# Side-chain changes in a minibinder against a gamma-butyrobetaine hydroxylase-like domain

The binder covers a surface of β-strands and flanking loops, where hydrophobic side chains lie among exposed backbone groups and scattered charges. This surface belongs to the target, a bacterial gamma-butyrobetaine hydroxylase-like N-terminal domain-containing protein.

Target sequence: MPLMPQKLDFINPFDFKILWNDSHESVYHSRNVRLECPCAKCVNEFTREKMLDPDSIAMDVHPIKLDYVGRYALLIKWSDSHDTGYYTFDHLRTLCECEHCKKPA

Starting binder, 83 residues: SKRELKRRHFAEVKKRLGVDFSEKEKRRIYYAGFYEMMQYRAKRLIEYGPDSPKDVLSDEEFYRIFAKFILKQAKKELRKRNQ

Predicted structure:
């Protein structure tokens, strides 16, 4: 069954959670998701190097618009006007910050 | 622009409620209204799903809905003044 969000809630302006269709609940800090933007302005598509300078990203960066892209991704527009943020659901799942998803030592 | 949008919202608030708010109050009202707007948009996104154009808001629809949340929060701020 393809991964799909069932619920999306903002916990506060800077943290949000997604309930997935497999019943897992992912937790995110918005700035961390912004820092992991996969678009060609943020990541060199040939070398896979991050081109994004983290110091250029405000500590209070947050989403201002969310749209679906097909049935597999969200387009996130950010408060810094960055709007090429195209996050597949699979990618978002890998970014989950809940205690379970963090790799134990 | 973000400053222009904020000014437009508070001009409407003054028209509707007859009150000028301080900049500190405006910041609280605007921020609380924006938070409600983002929750509303998240719920819409899930409700309509990826196959419906109804999850997309025009700029005019966005303004109108956000203005309702701003007005709600402005009324809350007035209640605090009267308490």
């Amino acid at each position: 069954m393809p991964l799909m969000p069932q619920k999306l809630d903002f916990i506060n302006p800077f943290d949000f959670k997604i309930l997935w269709n497999d019943s897992h609940e992912s937790v995110y800090h918005s700035r961390n998701v912004r820092l992991e933007c996969p678009c060609a302005k943020c990541v060199n598509e040939f070398t896979r190097e991050k081109m994004l300078d983290p110091d250029s990203i405000a500590m209070d960066v947050h989403p201002i618009k969310l749209d679906y892209v097909g049935r597999y991704a969200l387009l996130i527009k950010w408060s810094d006007s960055h709007d090429t943020g195209y996050y597949t659901f699979d990618h978002l799942r890998t970014l989950c910050e809940c205690e379970h998803c963090k790799k134990p030592a | 622009s973000k400053r222009e949008l904020k000014r437009r919202h508070f001009a409407e608030v003054k028209k509707r409620l007859g009150v000028d708010f301080s900049e500190k109050e405006k910041r609280r009202i605007y921020y609380a209204g924006f938070y409600e707007m983002m929750q509303y948009r998240a719920k819409r996104l899930i409700e309509y799903g990826p196959d419906s154009p109804k999850d997309v808001l025009s700029d005019e629809e966005f303004y109108r809905i956000f203005a309702k949340f701003i007005l709600k929060q402005a009324k809350k701020e007035l209640r605090k003044r009267n308490q």

The binder's second helix lies across the strands that carry target Leu8, Phe10, Ile64 and Leu66, and the following loop reaches target Tyr68 and Arg71. All structures and effects described here are computed predictions, with no laboratory measurement behind them. Each candidate is built from and compared with the reference, the best design so far, which is initially the starting binder.

## Ile46 to Phe

Changing Ile46 to Phe, in helix 2, is predicted to be deleterious. Isoleucine rests against the target stretch from Pro5 to Leu8, whereas the candidate cannot be placed reliably on the target. A rigid ring may be too bulky here.

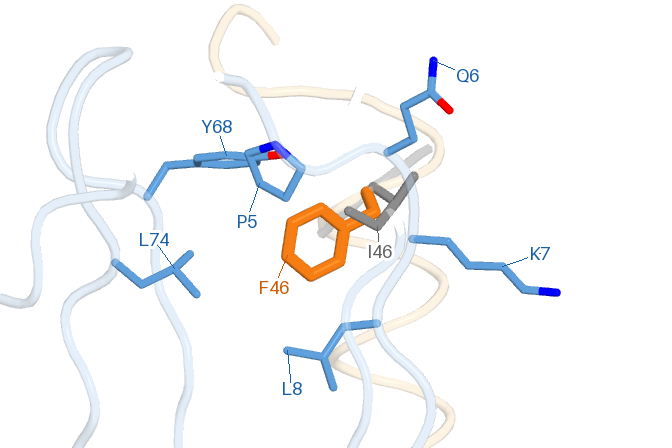
Ile46 to Phe, with the old side chain gray, the new one orange and target residues, including Pro5 and Leu8, blue. These views use one predicted model apiece and draw its polar contacts as dashes; the description keeps to bonds found in a majority of the models.

## Gly49 to Leu

For Gly49 to Leu, in the loop after helix 2, the predicted effect is strongly negative. Glycine only grazes target Tyr68, yet replacing it leaves the binder's position uncertain. The loop may need glycine's small size, or a backbone conformation that other residues adopt poorly.

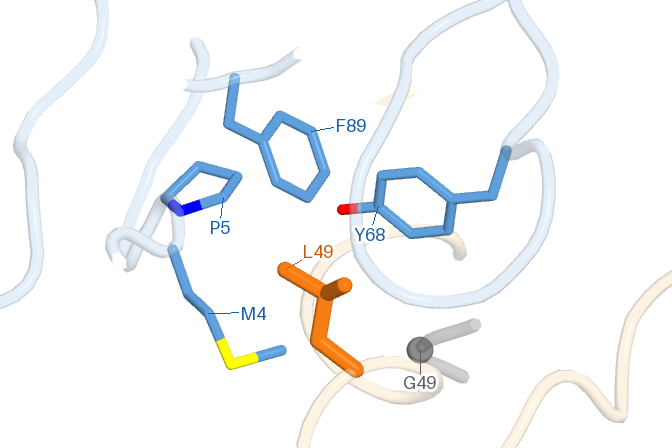
Gly49 to Leu near target Met4, Pro5, Tyr68 and Phe89.

## Gln39 to Arg and Ile46 to Tyr

With Gln39 to Arg and Ile46 to Tyr together in helix 2, the modelled interface deteriorates sharply. In the reference, Gln39 lies against target Phe10 and hydrogen-bonds to its backbone, while Ile46 covers target Pro5 to Leu8. No dependable complex emerges for the candidate. Crowding by a ring at position 46 would agree with the phenylalanine result, but the arginine may contribute too.

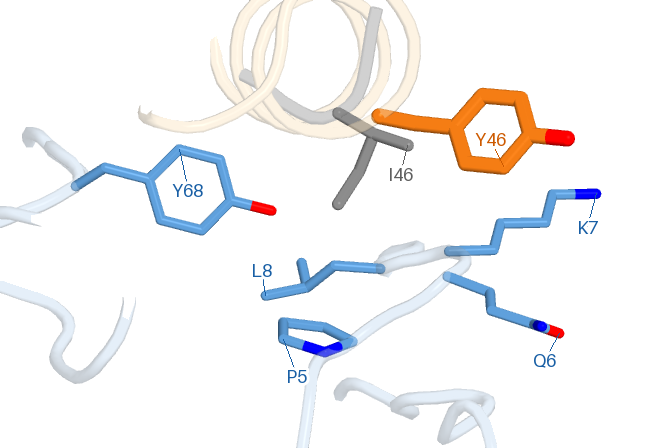
Ile46 to Tyr beside target Pro5, Gln6, Lys7 and Leu8.

## Pro50 to Gly

The loop change Pro50 to Gly is predicted to be highly deleterious. Proline nestles against target Met4, Tyr68 and Arg71, and with glycine the binding arrangement becomes uncertain. Losing the ring removes packing surface and frees the backbone, and both probably matter.

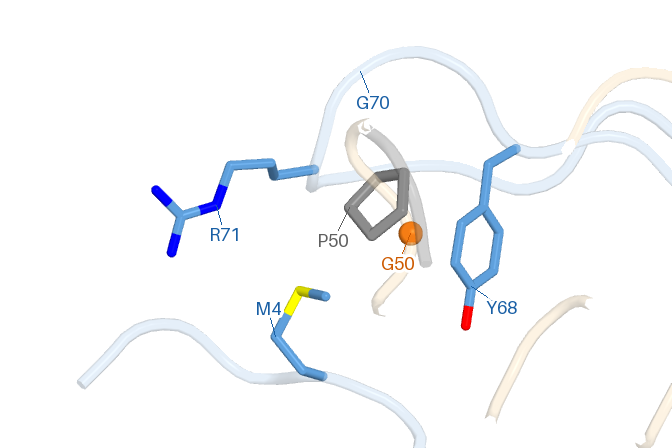
Pro50 to Gly with target Met4, Tyr68, Gly70 and Arg71.

## Leu45 to Arg and Asp51 to Gly

Pairing Leu45 to Arg in helix 2 with Asp51 to Gly in the loop has a large negative predicted effect. Leu45 contacts target Leu66, Asp67 and Tyr68, with a backbone hydrogen bond to Tyr68, and Asp51 forms a salt bridge with target Arg71. The candidate has no trustworthy placement. The cause could be a charge in a packed site, removal of the bridging carboxylate, or both.

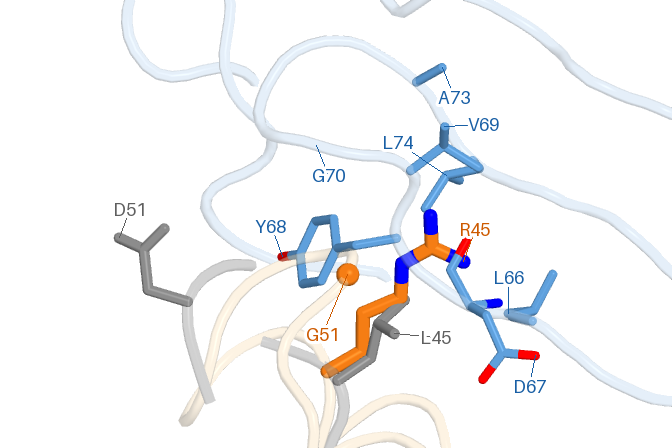
Leu45 to Arg and Asp51 to Gly, overlaid on the reference pose near target Leu66, Asp67 and Tyr68.

## Arg41 to Gln

The modelled interface improves on changing Arg41 to Gln in helix 2. Arginine holds its positive charge close to target Lys65. Glutamine still touches that lysine, but is neutral and hydrogen-bonds to the backbone of target Ile64 and Leu66. Relief of repulsion and an amide suited to exposed backbone plausibly explain the gain.

Elsewhere, binder Lys2 gains bonds to target Asp60 and Ser79, and binder Leu5 meets target Ile64, although binder Tyr35 loses its hydrogen bond to target Ile11. This candidate becomes the reference.

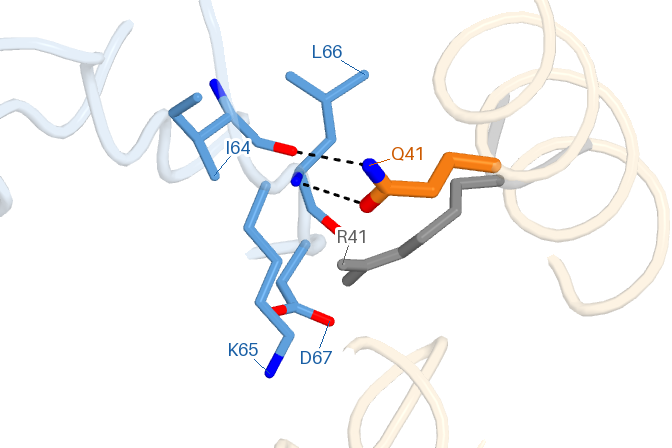
Arg41 to Gln beside target Ile64, Lys65, Leu66 and Asp67.

## Leu45 to Lys

Leu45 to Lys is predicted to be severely deleterious. In the current reference, leucine sits against target Asp67, Tyr68 and Leu74, while the lysine candidate yields no reliable complex. Made alone, this change supports the inference that the site tolerates a positive charge poorly.

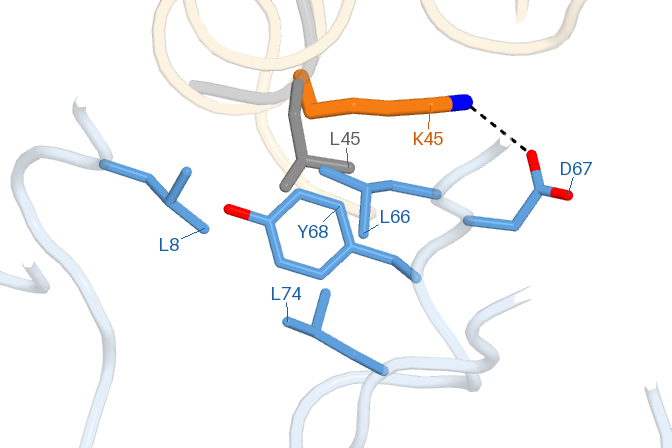
Leu45 to Lys among target Leu8, Leu66, Tyr68 and Leu74.

## Lys2 to Ala and Val56 to Arg

The predicted effect of Lys2 to Ala in helix 1, together with Val56 to Arg in the loop, is positive. Ala2 keeps the backbone-to-backbone hydrogen bond with target Ser79 but gives up the salt bridge to Asp60 and the contact with His62. Arg56 only brushes target Asp67, to which valine makes a backbone hydrogen bond. These contacts do not explain the gain, and neither change can be credited alone. Both enter the reference.

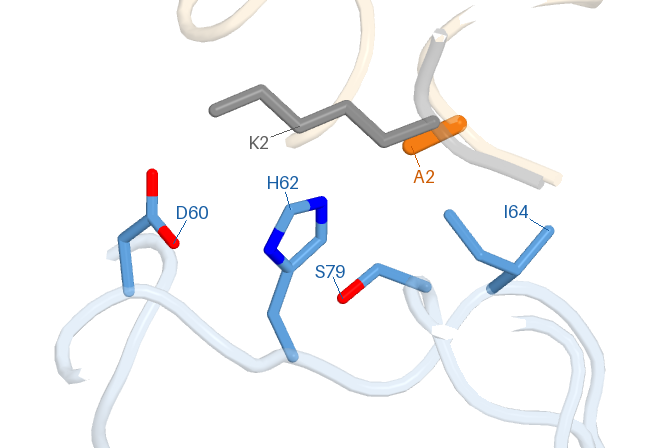
Lys2 to Ala near target Asp60, His62, Ile64 and Ser79.

## Gln39 to Asn

Shortening Gln39 to Asn is predicted to be neutral. The smaller amide still touches target Phe10 and bonds to its backbone, but loses a hydrogen bond to target Asp9, which therefore seems dispensable. The reference keeps glutamine.

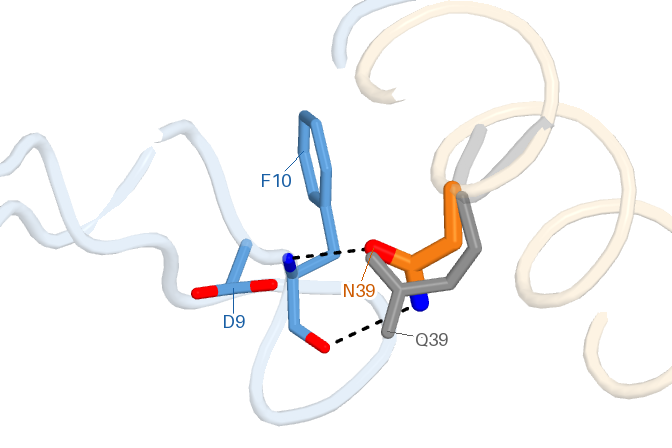
Gln39 to Asn beside target Asp9 and Phe10.

## Asp59 to Thr

Asp59 to Thr, in helix 3, leaves the modelled interface about as good as before. Aspartate forms a salt bridge with target Lys65, whereas threonine makes no lasting target contact. The bridge may add little because water competes for both charges. Aspartate stays.

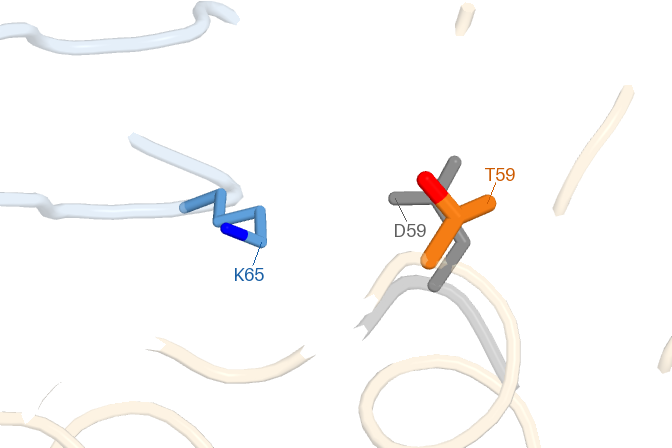
Asp59 to Thr with target Lys65.

## Leu5 to Tyr

For Leu5 to Tyr, in helix 1, the predicted effect is neutral. Either side chain leans on target Ile64, suggesting room for a ring but no reward for it. The change is not carried forward.

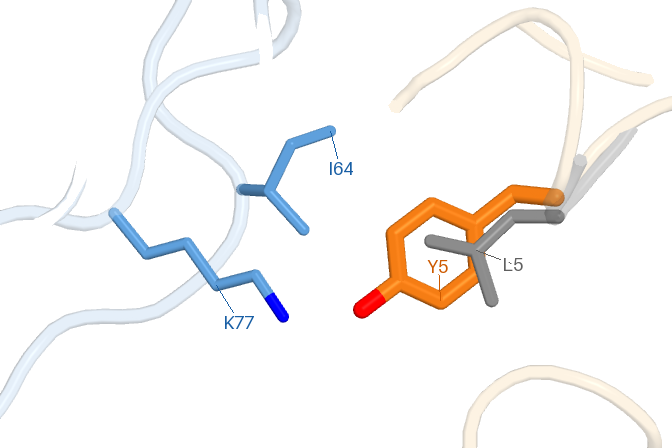
Leu5 to Tyr near target Ile64 and Lys77.

## Met38 to Asp and Leu45 to Phe

The modelled interface deteriorates greatly with Met38 to Asp and Leu45 to Phe, both in helix 2. Methionine spans target Phe10, Pro63, Ile64 and Leu66, but aspartate reaches only Phe10. Phe45 trades target Leu66 for Leu8 and Leu74, and binder Phe34 loses touch with target Pro13. A short, charged side chain on a hydrophobic patch is probably costly, though its effect cannot be separated from that of the new ring.

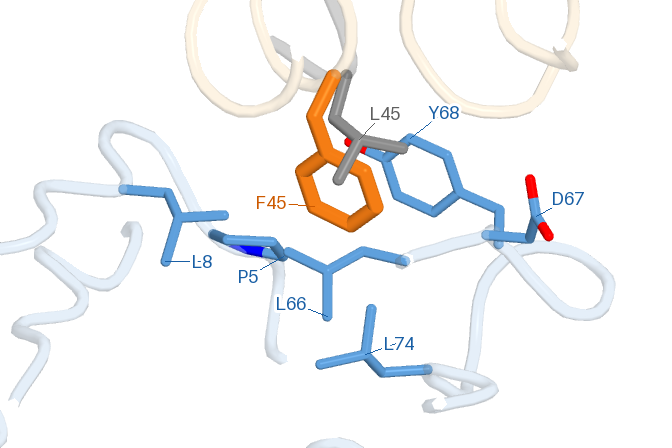
Leu45 to Phe among target Leu8, Leu66, Tyr68 and Leu74.

## Leu45 to Tyr

On its own, Leu45 to Tyr has a strongly negative predicted effect. Tyrosine preserves the backbone hydrogen bond to target Tyr68 and touches Leu74 in place of Leu66, a shift too modest to explain the result. Taken with the other substitutions here, it suggests a site suited to a nonpolar side chain of leucine's size and shape.

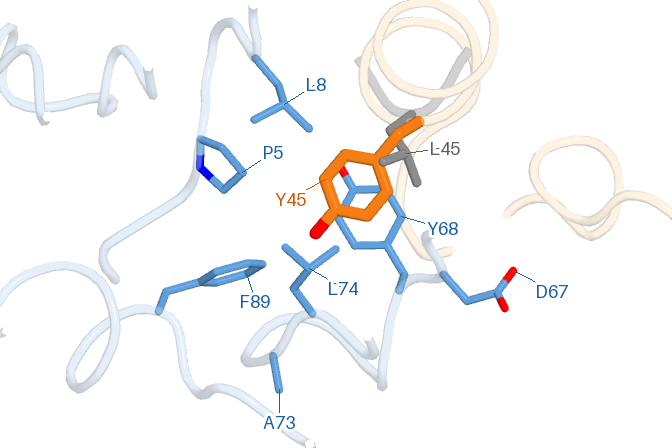
Leu45 to Tyr with target Leu8, Asp67, Tyr68 and Leu74.

## Pro50 to Phe

Pro50 to Phe is predicted to be deleterious. Phenylalanine retains proline's partners and adds target Phe89, but binder Leu45 loses its backbone hydrogen bond to target Tyr68. Proline may maintain a local geometry that is worth more than the added contact.

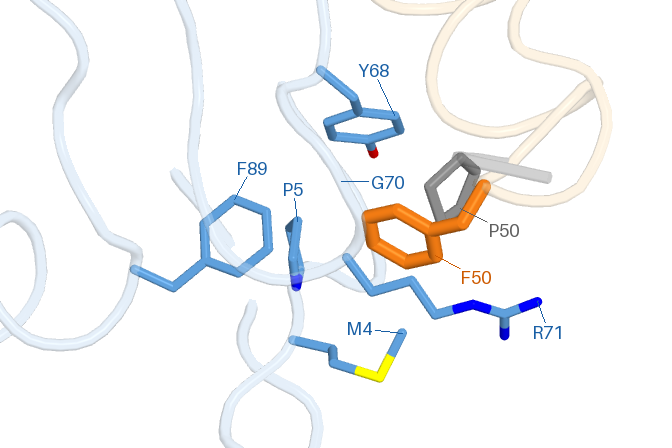
Pro50 to Phe near target Met4, Tyr68, Arg71 and Phe89.

## Ala2 to Ser and Pro50 to Gly

When Ala2 to Ser accompanies Pro50 to Gly, the modelled interface deteriorates. Serine adds a hydrogen bond to the backbone of target Ser79, and binder Asp51 gains packing against target Arg71. Gly50, however, merely skims target Tyr68, and binder Leu45 again loses its backbone bond to that residue. The earlier results at position 50 make glycine the likelier cause, although serine is not tested alone.

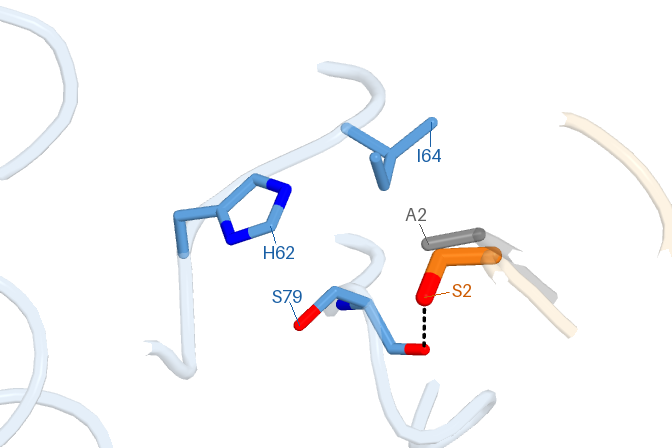
Ala2 to Ser beside target His62, Ile64 and Ser79.

## Tyr35 to Trp and Phe62 to Gln

Together, Tyr35 to Trp in helix 2 and Phe62 to Gln in helix 3 are predicted to be neutral. Tryptophan reproduces tyrosine's contacts with target Phe10, Ile11 and Asn12, while Gln62 replaces packing against target Ile64 with a hydrogen bond to its backbone. Binder Tyr30 gains contact with target His62 and binder Asp59 pairs with target Lys77, but binder Gln39 lets go of target Asp9 and Phe10. Gains and losses may cancel, and neither change is kept.

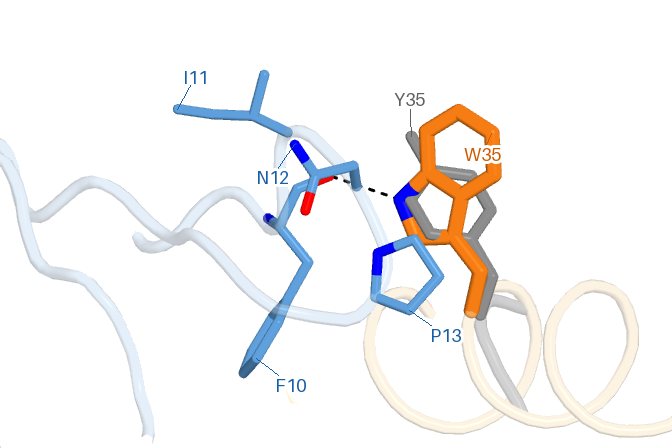
Tyr35 to Trp along target Phe10, Ile11, Asn12 and Pro13.

## Phe34 to Val

Phe34 to Val, in helix 2, is predicted to be strongly beneficial. Phenylalanine touches target Pro13, His62 and Pro63, and valine retains only His62. Its neighbours make new contacts, however: binder Tyr30 with target His62, and binder Tyr35 with target Pro13. The smaller side chain may let this part of the helix settle more comfortably. This candidate becomes the reference.

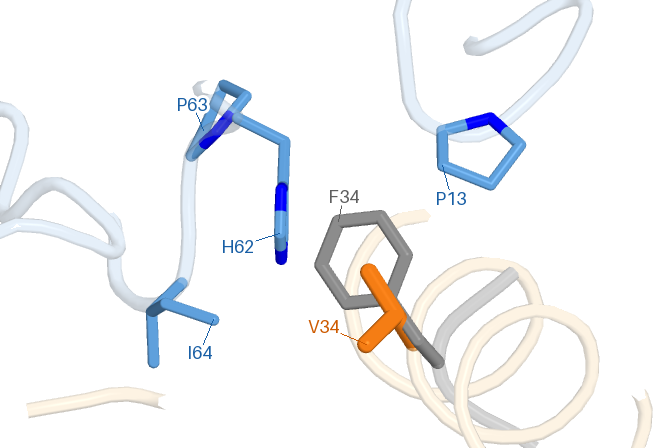
Phe34 to Val among target Pro13, His62, Pro63 and Ile64.

## The resulting design

The best design overall carries Lys2 to Ala, Phe34 to Val, Arg41 to Gln and Val56 to Arg. Its interface is predicted with confidence and ranks far above that of the starting binder.

Final sequence: SARELKRRHFAEVKKRLGVDFSEKEKRRIYYAGVYEMMQYQAKRLIEYGPDSPKDRLSDEEFYRIFAKFILKQAKKELRKRNQ

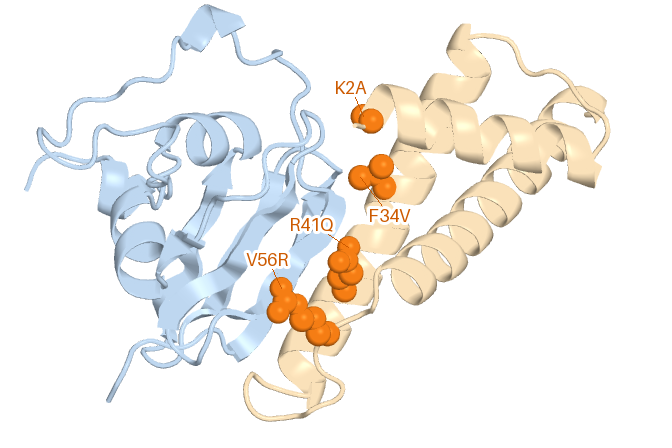
The whole final complex, with the target pale blue, the binder pale orange and side chains that differ from the start as orange spheres.

## What this target wants from a binder

The predictions favor a helix that lays nonpolar side chains across the target's strands: Met38 against Phe10, Ile64 and Leu66, Ala42 against Leu8 and Phe10, Leu45 against Leu66 to Tyr68, and Ile46 against Pro5 to Lys7. Around this core they favor neutral hydrogen-bonding groups facing target backbone, especially glutamine at binder position 41, with an amide at 39 and an aromatic donor at 35 also fitting. A compact valine is preferred at 34, and the binder's loop does best with Gly49 and Pro50. Binder positions 5 and 59 appear more permissive, while Ala2 and Arg56 are supported only as a pair.

The predictions disfavor a positive charge at binder position 41 beside target Lys65, charged or aromatic residues at 45, bulky rings at 34 and 46, and replacement of the loop's Gly49 or Pro50. Aspartate at 38 is also suspect, though it appears only alongside another change.